Nanobody design against a DUF4248 domain-containing protein

Target, from an uncultured Bacteroides species: MIQEKETKKYPYMGCYLFTKVAAMYFSTYTRADVCKRCFIEKIEEDKELYEKLKATEFTVTNKYVTPKQMSLIIEYWGIPYGI

Starting nanobody (VHH): QVQLVESGGRLVQTGGSLRLSCAASGDTSNLSYDGWFRQAPGKEREFVAAIRKKPGIKYYADSVAGRFTISRDNAKNTVALQMNSLKPEDTAIYYCAARFNGLPGEVVIYWGQGTQVTVSS

Computed backbone of the complex, before any changes:
């Protein structure tokens, strides 16, 4: 029996505010500063992802996440929404 | 191809507990997260809980937060849902779902066949 499967498309991933990306991944928290701290902590703990991000001039103090940086995060963590 | 097999659904009394399990087999290399949805008669399928394979963050629907706990065994590719303090409104078919990264701009979701949970008054 073939397993039921579904393909979904997700919105264009342009530049995102760093704080918005944090809020999307860590939406279980209600405070934006907590989401941001958790996001930074988990990025730094994921050494392979973090090294690839740093090669794109990513820093945890940047205001925006570029499309390339966002695609790297999605590669490792999956899309941040669309549960 | 990926197959998901749920187990553990049964009849329980209000206030009782159940543990659901879902095992994934096949090529799971692109699995990004998995979890549980449920569908009660006459209602749309609704989100219950999910856990990301990485970075391990868990998500819960408001209606189950504090009562249900999701966990994942990455080595076995199994996800479990511990359901405590069950209420009649938790009665539904519970579906395991696994979300995979697909082509750029796409995700692929595999669904299990469902397991019936019935909570009697």
């Amino acid at each position: 029996m073939i397993q039921e499967k579904e393909t979904k498309k997700y919105p264009y991933m342009g530049c995102y505010l760093f704080t918005k990306v944090a809020a999307m991944y860590f939406s279980t928290y209600t405070r934006a500063d907590v989401c941001k701290r958790c996001f930074i902590e988990k990025i730094e703990e994921d050494k392979e992802l973090y090294e690839k991000l740093k090669a794109t001039e990513f820093t945890v103090t940047n205001k925006y996440v570029t499309p390339k940086q966002m695609s790297l995060i999605i590669e490792y963590w999956g899309i941040p929404y669309g549960i | 191809q990926v197959q998901l097999v749920e187990s553990g659904g049964r009849l329980v009394q209000t206030g009782g507990s159940l543990r659901l399990s879902c095992a994934a087999s096949g090529d799971t290399s692109n699995l990004s997260y998995d979890g549980w949805f449920r569908q009660a008669p006459g209602k749309e399928r609704e989100f219950v809980a999910a856990i990301r394979k990485k970075p391990g963050i868990k998500y819960y629907a408001d209606s189950v937060a504090g009562r249900f706990t999701i966990s994942r065994d990455n080595a076995k590719n199994t996800v479990a849902l511990q359901m405590n303090s069950l209420k009649p409104e938790d009665t539904a078919i519970y579906y395991c779902a696994a979300r995979f990264n697909g082509l750029p701009g796409e995700v692929v979701i595999y669904w299990g066949q469902g397991t019936q949970v019935t909570v009697s008054s």

The site has two parts. CDR3 and the framework just after it run alongside the target's N-terminal strand, with G105, V107, I109 and W111 pairing backbone to backbone with target Y10, K8, E6 and E4. CDR2 meets target Y25, F26, K42, D46 and W77, while R52, R99 and N101 hydrogen-bond to the backbone of the target's C-terminal stretch. The last target residue, I83, rests against Y33, F37 and F47.

All structures and outcomes here come from computation, and none has been measured in an assay. Numbering is sequential along each chain rather than by an antibody scheme, and residues belong to the nanobody unless marked as the target's. Each round is compared with the baseline, meaning the best design so far.

Round 1. Relative to the starting design, Y59F sharply lowers predicted affinity. In CDR2, Y59 hydrogen-bonds to the backbone of target Y25, and phenylalanine keeps the ring but has no hydroxyl to offer. The missing bond may matter in this design, but the variant cannot be placed reliably on the target, so its contacts cannot confirm that.

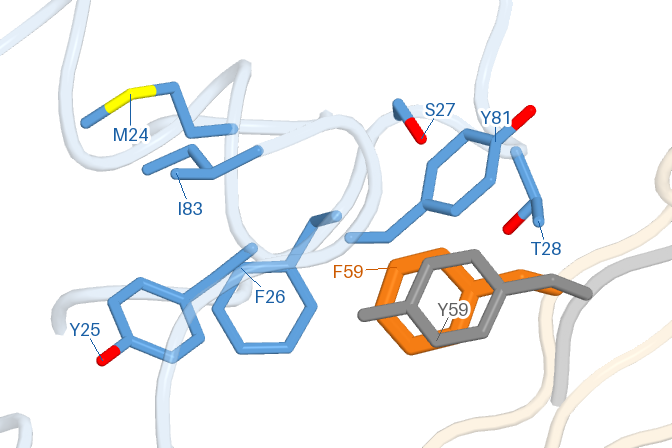
Y59F near target Y25, F26, S27 and T28, with the old side chain in gray, the new one in orange and target residues in blue. These views use one predicted model apiece and draw its polar contacts as dashes; a bond that most other predictions lack is treated as absent in the text.

Round 2. The K54A/R99L/Y110E variant is predicted to bind much more weakly than the baseline. K54 in CDR2 forms a salt bridge with target D46. In CDR3, R99 hydrogen-bonds to the backbone of target I79, Y81 and G82, and Y110 lies against target K5. Alanine and leucine cannot supply those polar bonds, but with no trustworthy pose, the loss cannot be assigned to any one substitution.

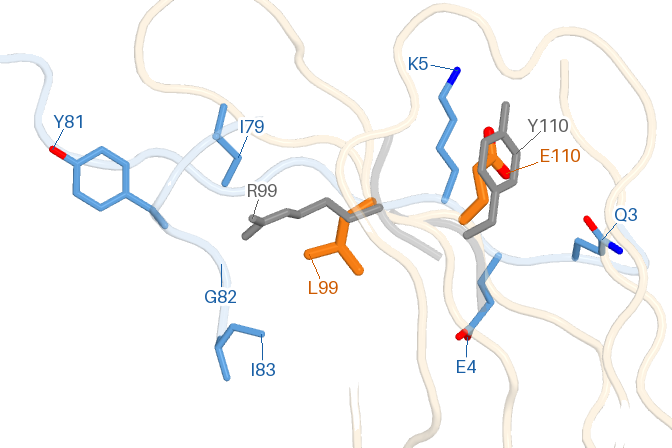
R99L and Y110E, with target K5, I79, Y81 and G82 among the residues drawn.

Round 3. With P55A, the modelled grip on the target loosens greatly. P55 in CDR2 sits against target K42 and W77. Alanine offers less nonpolar surface and restrains the loop less, either of which could contribute, though the variant's placement is too uncertain to tell.

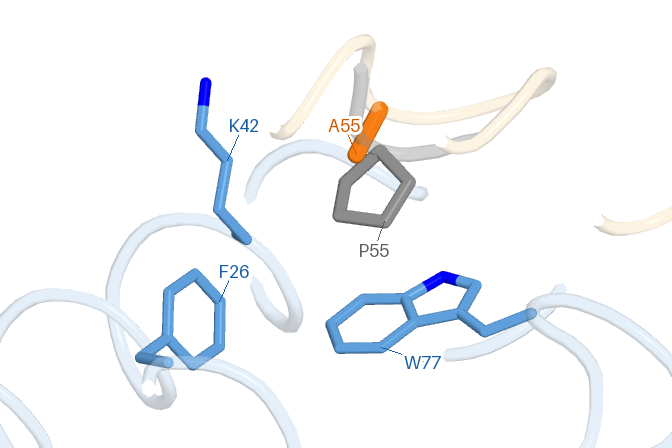
P55A laid onto the baseline pose, beside target F26, K42 and W77.

Round 4. Y33T raises predicted affinity by a large margin. Y33 in CDR1 presses against target I83, whereas the smaller threonine only grazes it, and framework F37 also loses contact with that residue. Fewer contacts do not explain a gain, although the tyrosine may have been crowding the target's C-terminus. Y33T is carried into the new baseline.

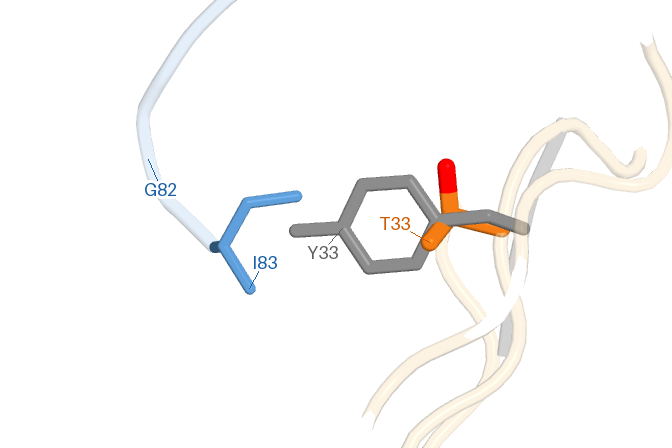
Y33T beside target G82 and I83.

Round 5. The Y110D variant is predicted to bind more weakly than the baseline. Y110 in CDR3 lies against target K5, and aspartate replaces that contact with a salt bridge, while A50 gains contact with target I83. Pairing opposite charges looks attractive, but a salt bridge pays for the water it displaces and may be worth less here than a ring covering the lysine's aliphatic stem.

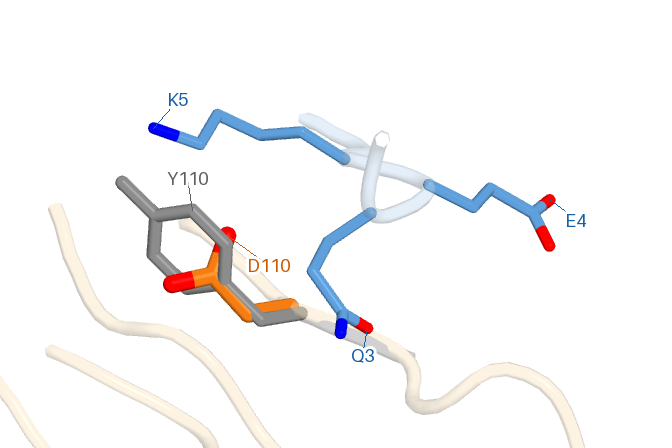
Y110D beside target Q3, E4 and K5.

Round 6. The predicted grip of the K54Y/P55G variant loosens markedly. In the baseline, K54 pairs with target D46, and P55 touches target F26, K42 and W77. The variant gives up both the positive charge and the proline ring, and it has no dependable pose. Either change could be responsible.

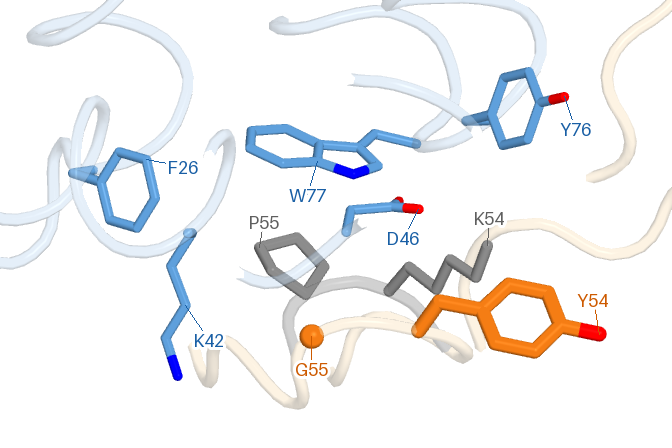
K54Y and P55G laid onto the baseline pose, with target F26, K42, D46, Y76 and W77.

Round 7. A50Y lowers predicted affinity steeply. A50 in CDR2 only brushes target I83, so a larger side chain could in principle add contact, yet the variant has no well-defined position on the target. Tyrosine may be hard to accommodate with the neighbors it has in this baseline.

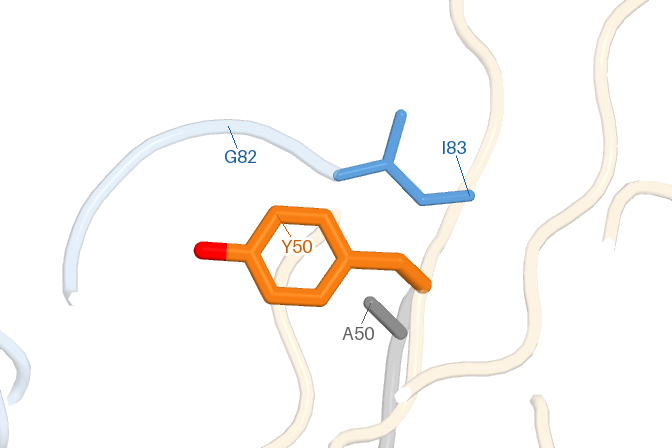
A50Y beside target G82 and I83.

Round 8. The R52V/G105E/V108L variant is expected to bind far more weakly. R52 in CDR2 rests on target Y25 and hydrogen-bonds to the backbone of target W77, I79 and P80, which a valine side chain cannot do. In CDR3, G105 pairs with the backbone of target Y10, and V108 touches target K5. The loss of arginine is a plausible cause, but the new pose is unreliable and the three effects cannot be separated.

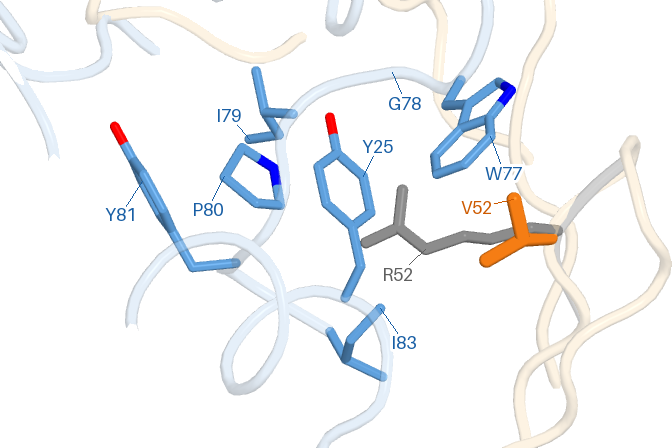
R52V laid onto the baseline pose, near target Y25, W77, I79 and P80.

Round 9. With R52Q/K54N/I57M, the computed grip loosens considerably. Glutamine and asparagine are polar, but they lack the reach and charge that R52 brings to the target backbone and K54 to target D46. Methionine replaces a branched CDR2 side chain lying against target F26 and T28. No credible pose emerges to show which change matters most.

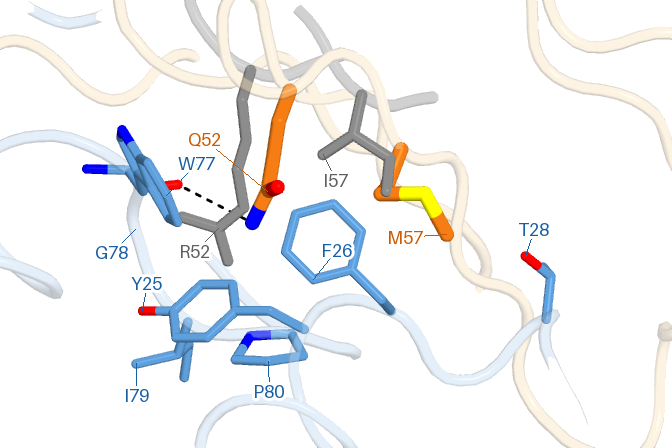
R52Q and I57M near target Y25, F26, T28, W77, I79 and P80.

Round 10. R52H greatly lowers predicted affinity. Histidine keeps the hydrogen bond to the backbone of target W77 but loses those to target I79 and P80, along with the contact with target Y25. Nearby, I57 trades target T28 for target Y25, P55 leaves target F26, and Y59 leaves target I83. This single substitution suggests that the site needs arginine's long side chain and multiple donors to span the target's backbone carbonyls.

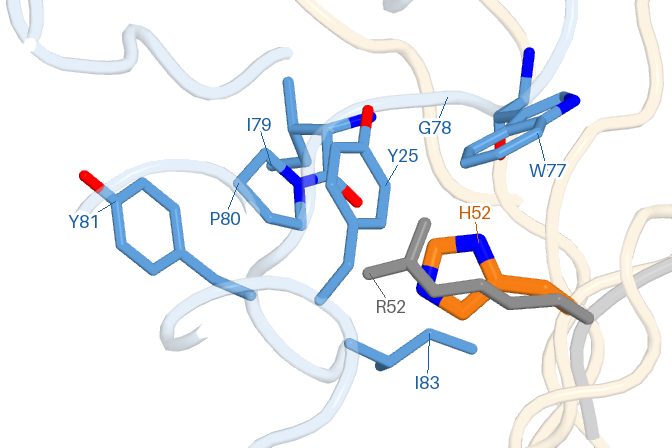
R52H near target Y25, W77, I79 and P80.

Round 11. The S32K/P55I variant is predicted to bind more tightly than the baseline. S32 in CDR1 hardly reaches target W77 and G78, whereas lysine lies along both and hydrogen-bonds to the backbone of target E75, near the end of a helix, where positive charge is generally welcome. I55 retains proline's contacts with target F26, K42 and W77 and adds a backbone hydrogen bond to target K42. K58 also gains a backbone bond to target T28, and V107 a contact with target K8. Proline is therefore not essential at 55, and nonpolar bulk may be what alanine and glycine lacked. The credit belongs to the pair, and both are carried forward.

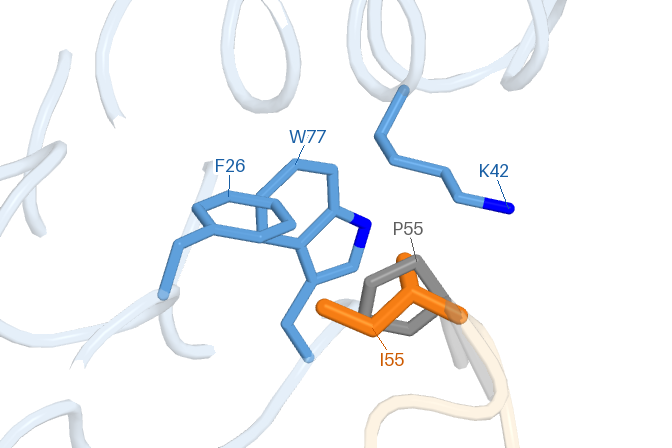
P55I beside target F26, K42 and W77.

Round 12. With G105W, the predicted grip neither tightens nor loosens appreciably. This CDR3 position keeps its backbone pairing with target Y10, and the indole adds contacts with target Y10, Y12, Y16, M70, I74 and Y81. E106 gains contact with target K9, but R99 loses its hold on target I79 and V107 its side-chain contact with target K8. The gains and losses may cancel, and the baseline is unchanged.

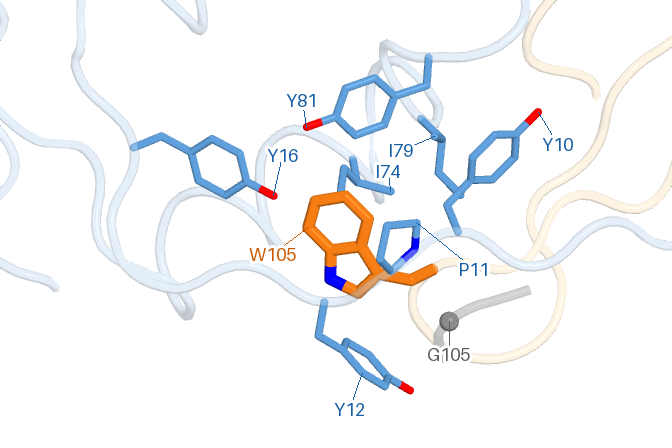
G105W among target Y10, Y12, Y16, I74 and Y81.

Round 13. A50Y/K54R/G105W raises predicted affinity. Y50 lies against target G82 and I83, where alanine made only glancing contact. R54 keeps the salt bridge to target D46 and the contact with target W77, and its broader charged group also reaches target E48 and Y76. W105 settles against target Y12, M13, Y16, I74, P80 and Y81, and R52 gains a bond to the backbone of target P80. R99 again lets go of target I79. Y59 exchanges its bond to target Y25 for contacts with target S27 and T28, so that bond is not needed in every design.

Alone, A50Y was strongly unfavorable on an earlier baseline and G105W was neutral, while K54R has no separate test. The gain may come from arginine, from the combination, or both. All three enter the baseline.

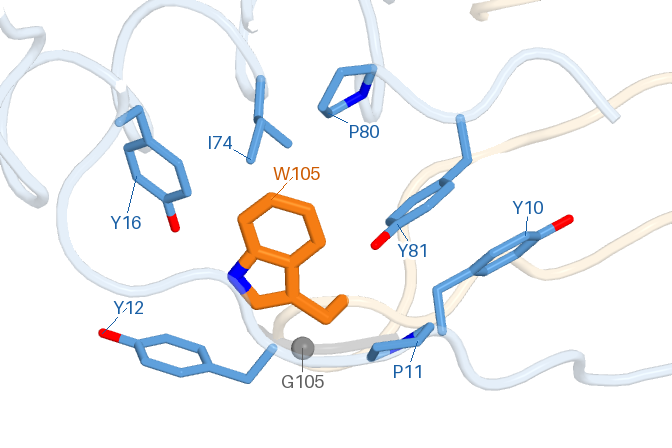
G105W with target Y10, Y12, Y16, I74, P80 and Y81.

Round 14. The R54E/E106S variant is predicted to bind much more weakly. Glutamate at 54 still touches target W77, but it gives up the salt bridges to target D46 and E48 and puts negative charge close to target D46. In CDR3, S106 still touches target K9 but loses the salt bridge to it and the contact with target T7. The backbone bonds from I55 and K58 also disappear. Repulsion and lost charge pairing probably both contribute, and scattered new contacts, such as I55 with target Y25, do not compensate.

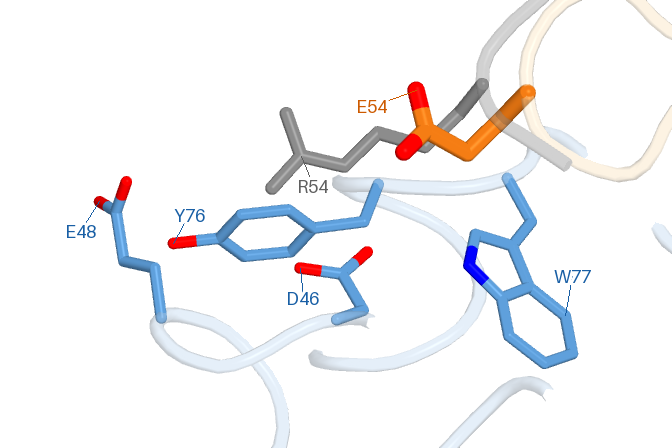
R54E near target D46, E48, Y76 and W77.

Round 15. The modelled grip of the R52N/N101R/W105L variant loosens sharply. Like histidine, N52 keeps only the bond to the backbone of target W77. In CDR3, R101 touches target E75 without forming a salt bridge and loses asparagine's bond to the backbone of target I74. L105 keeps the backbone pairing, but its side chain reaches only target Y10 and Y12. F47 and Y50 shift from target I83 to target Y81. Together these changes suggest a less secure hold on the target's tail, though no single substitution is isolated.

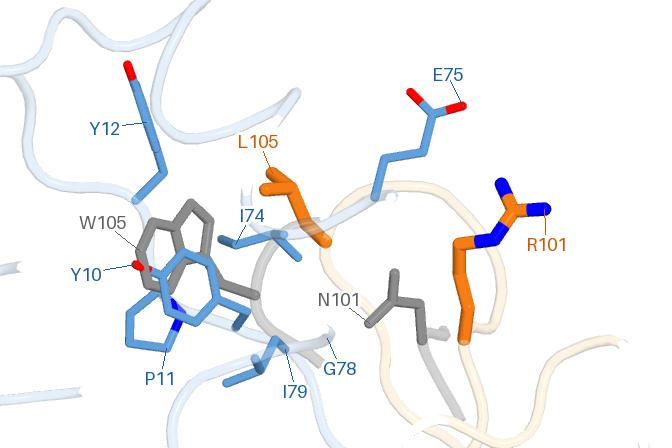
N101R and W105L near target Y10, Y12, I74 and E75.

Round 16. Y50F/Y59M/E106Y strongly lowers predicted affinity. It removes the hydroxyl from Y50, next to target G82 and I83, and the ring from Y59, which meets target S27, T28 and I83. It also removes the charge that E106 pairs with target K9. The variant cannot be positioned with confidence, so their separate costs are unknown.

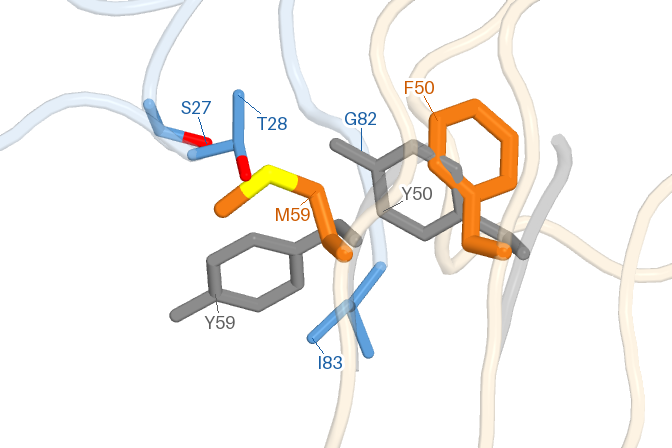
Y50F and Y59M laid onto the baseline pose, with target S27, T28, G82 and I83.

Round 17. The E106W variant is expected to bind far more weakly than the baseline, and its pose is uncertain. E106 lies against target T7 and K9 and forms a salt bridge with the lysine. Tryptophan is bulky and neutral. Since serine and tyrosine also appear here in poorly performing variants, lost charge is a reasonable common explanation, although only tryptophan is tested alone.

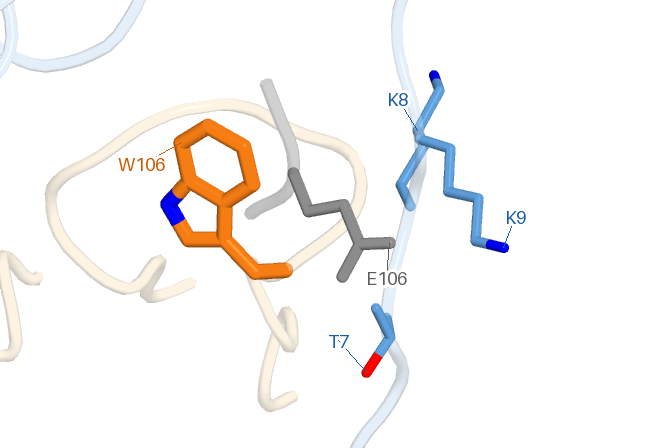
E106W laid onto the baseline pose, beside target T7, K8 and K9.

Round 18. With R99N/W105V, the predicted grip loosens drastically. R99 hydrogen-bonds to target Y10 and to the backbone of target Y81 and G82, while W105 covers the neighboring aromatic patch. Neither shorter replacement keeps a consistent contact with the target. F47 and Y50 lose target I83, and R52 loses its bond to target P80. Because earlier baselines manage with glycine at 105, losing R99 may be the larger problem, but valine could impose a cost of its own.

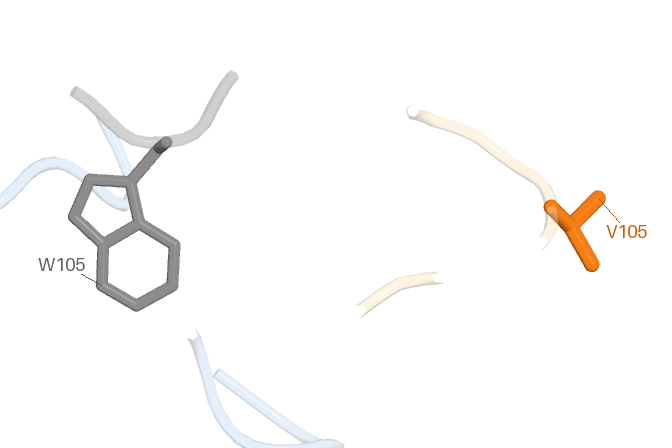
W105V, with the baseline nanobody laid onto the variant's pose and no target residues drawn.

The best design overall comes from round 13 and carries S32K/Y33T/A50Y/K54R/P55I/G105W. Its interface is modelled with confidence, and it is predicted to bind far more tightly than the starting design.

Final nanobody: QVQLVESGGRLVQTGGSLRLSCAASGDTSNLKTDGWFRQAPGKEREFVAYIRKRIGIKYYADSVAGRFTISRDNAKNTVALQMNSLKPEDTAIYYCAARFNGLPWEVVIYWGQGTQVTVSS

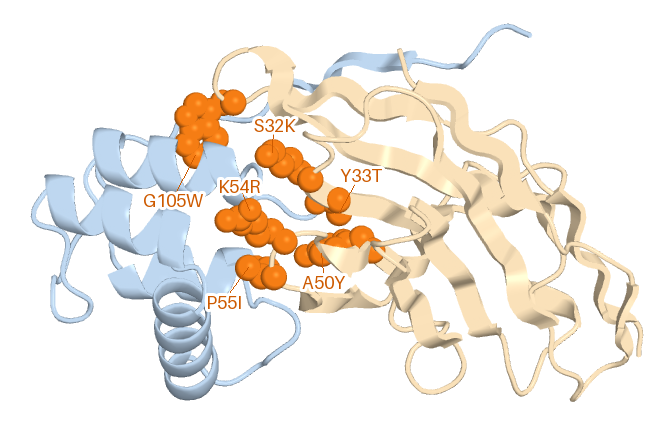
The whole final complex, with the target in pale blue, the nanobody in pale orange and the side chains that differ from the start as orange spheres.

Against this target, the predictions favor a nanobody that pairs with the N-terminal strand through residues 105 to 111 while holding the C-terminal backbone with hydrogen-bond donors. Arginine at 52 is the best-supported of these donors, with R99 and N101 supported only by combined substitutions. Charges should complement the target, with a positive side chain at 54 facing target D46 and E48, and glutamate at 106 facing target K9.

The predictions also favor threonine over tyrosine at 33, a sizable nonpolar residue at 55 against target F26 and W77, and tyrosine at 59 and 110. K32 is favored together with I55. Y50 and W105 are favored as a set with R54, and neither helps in its test alone. The changes to avoid are shortening R52 or R99, making 54 neutral or acidic, shrinking 55, putting an aromatic residue at 106, and trading the ring at 110 for an acid. Added contacts or a new salt bridge do not by themselves ensure higher predicted affinity.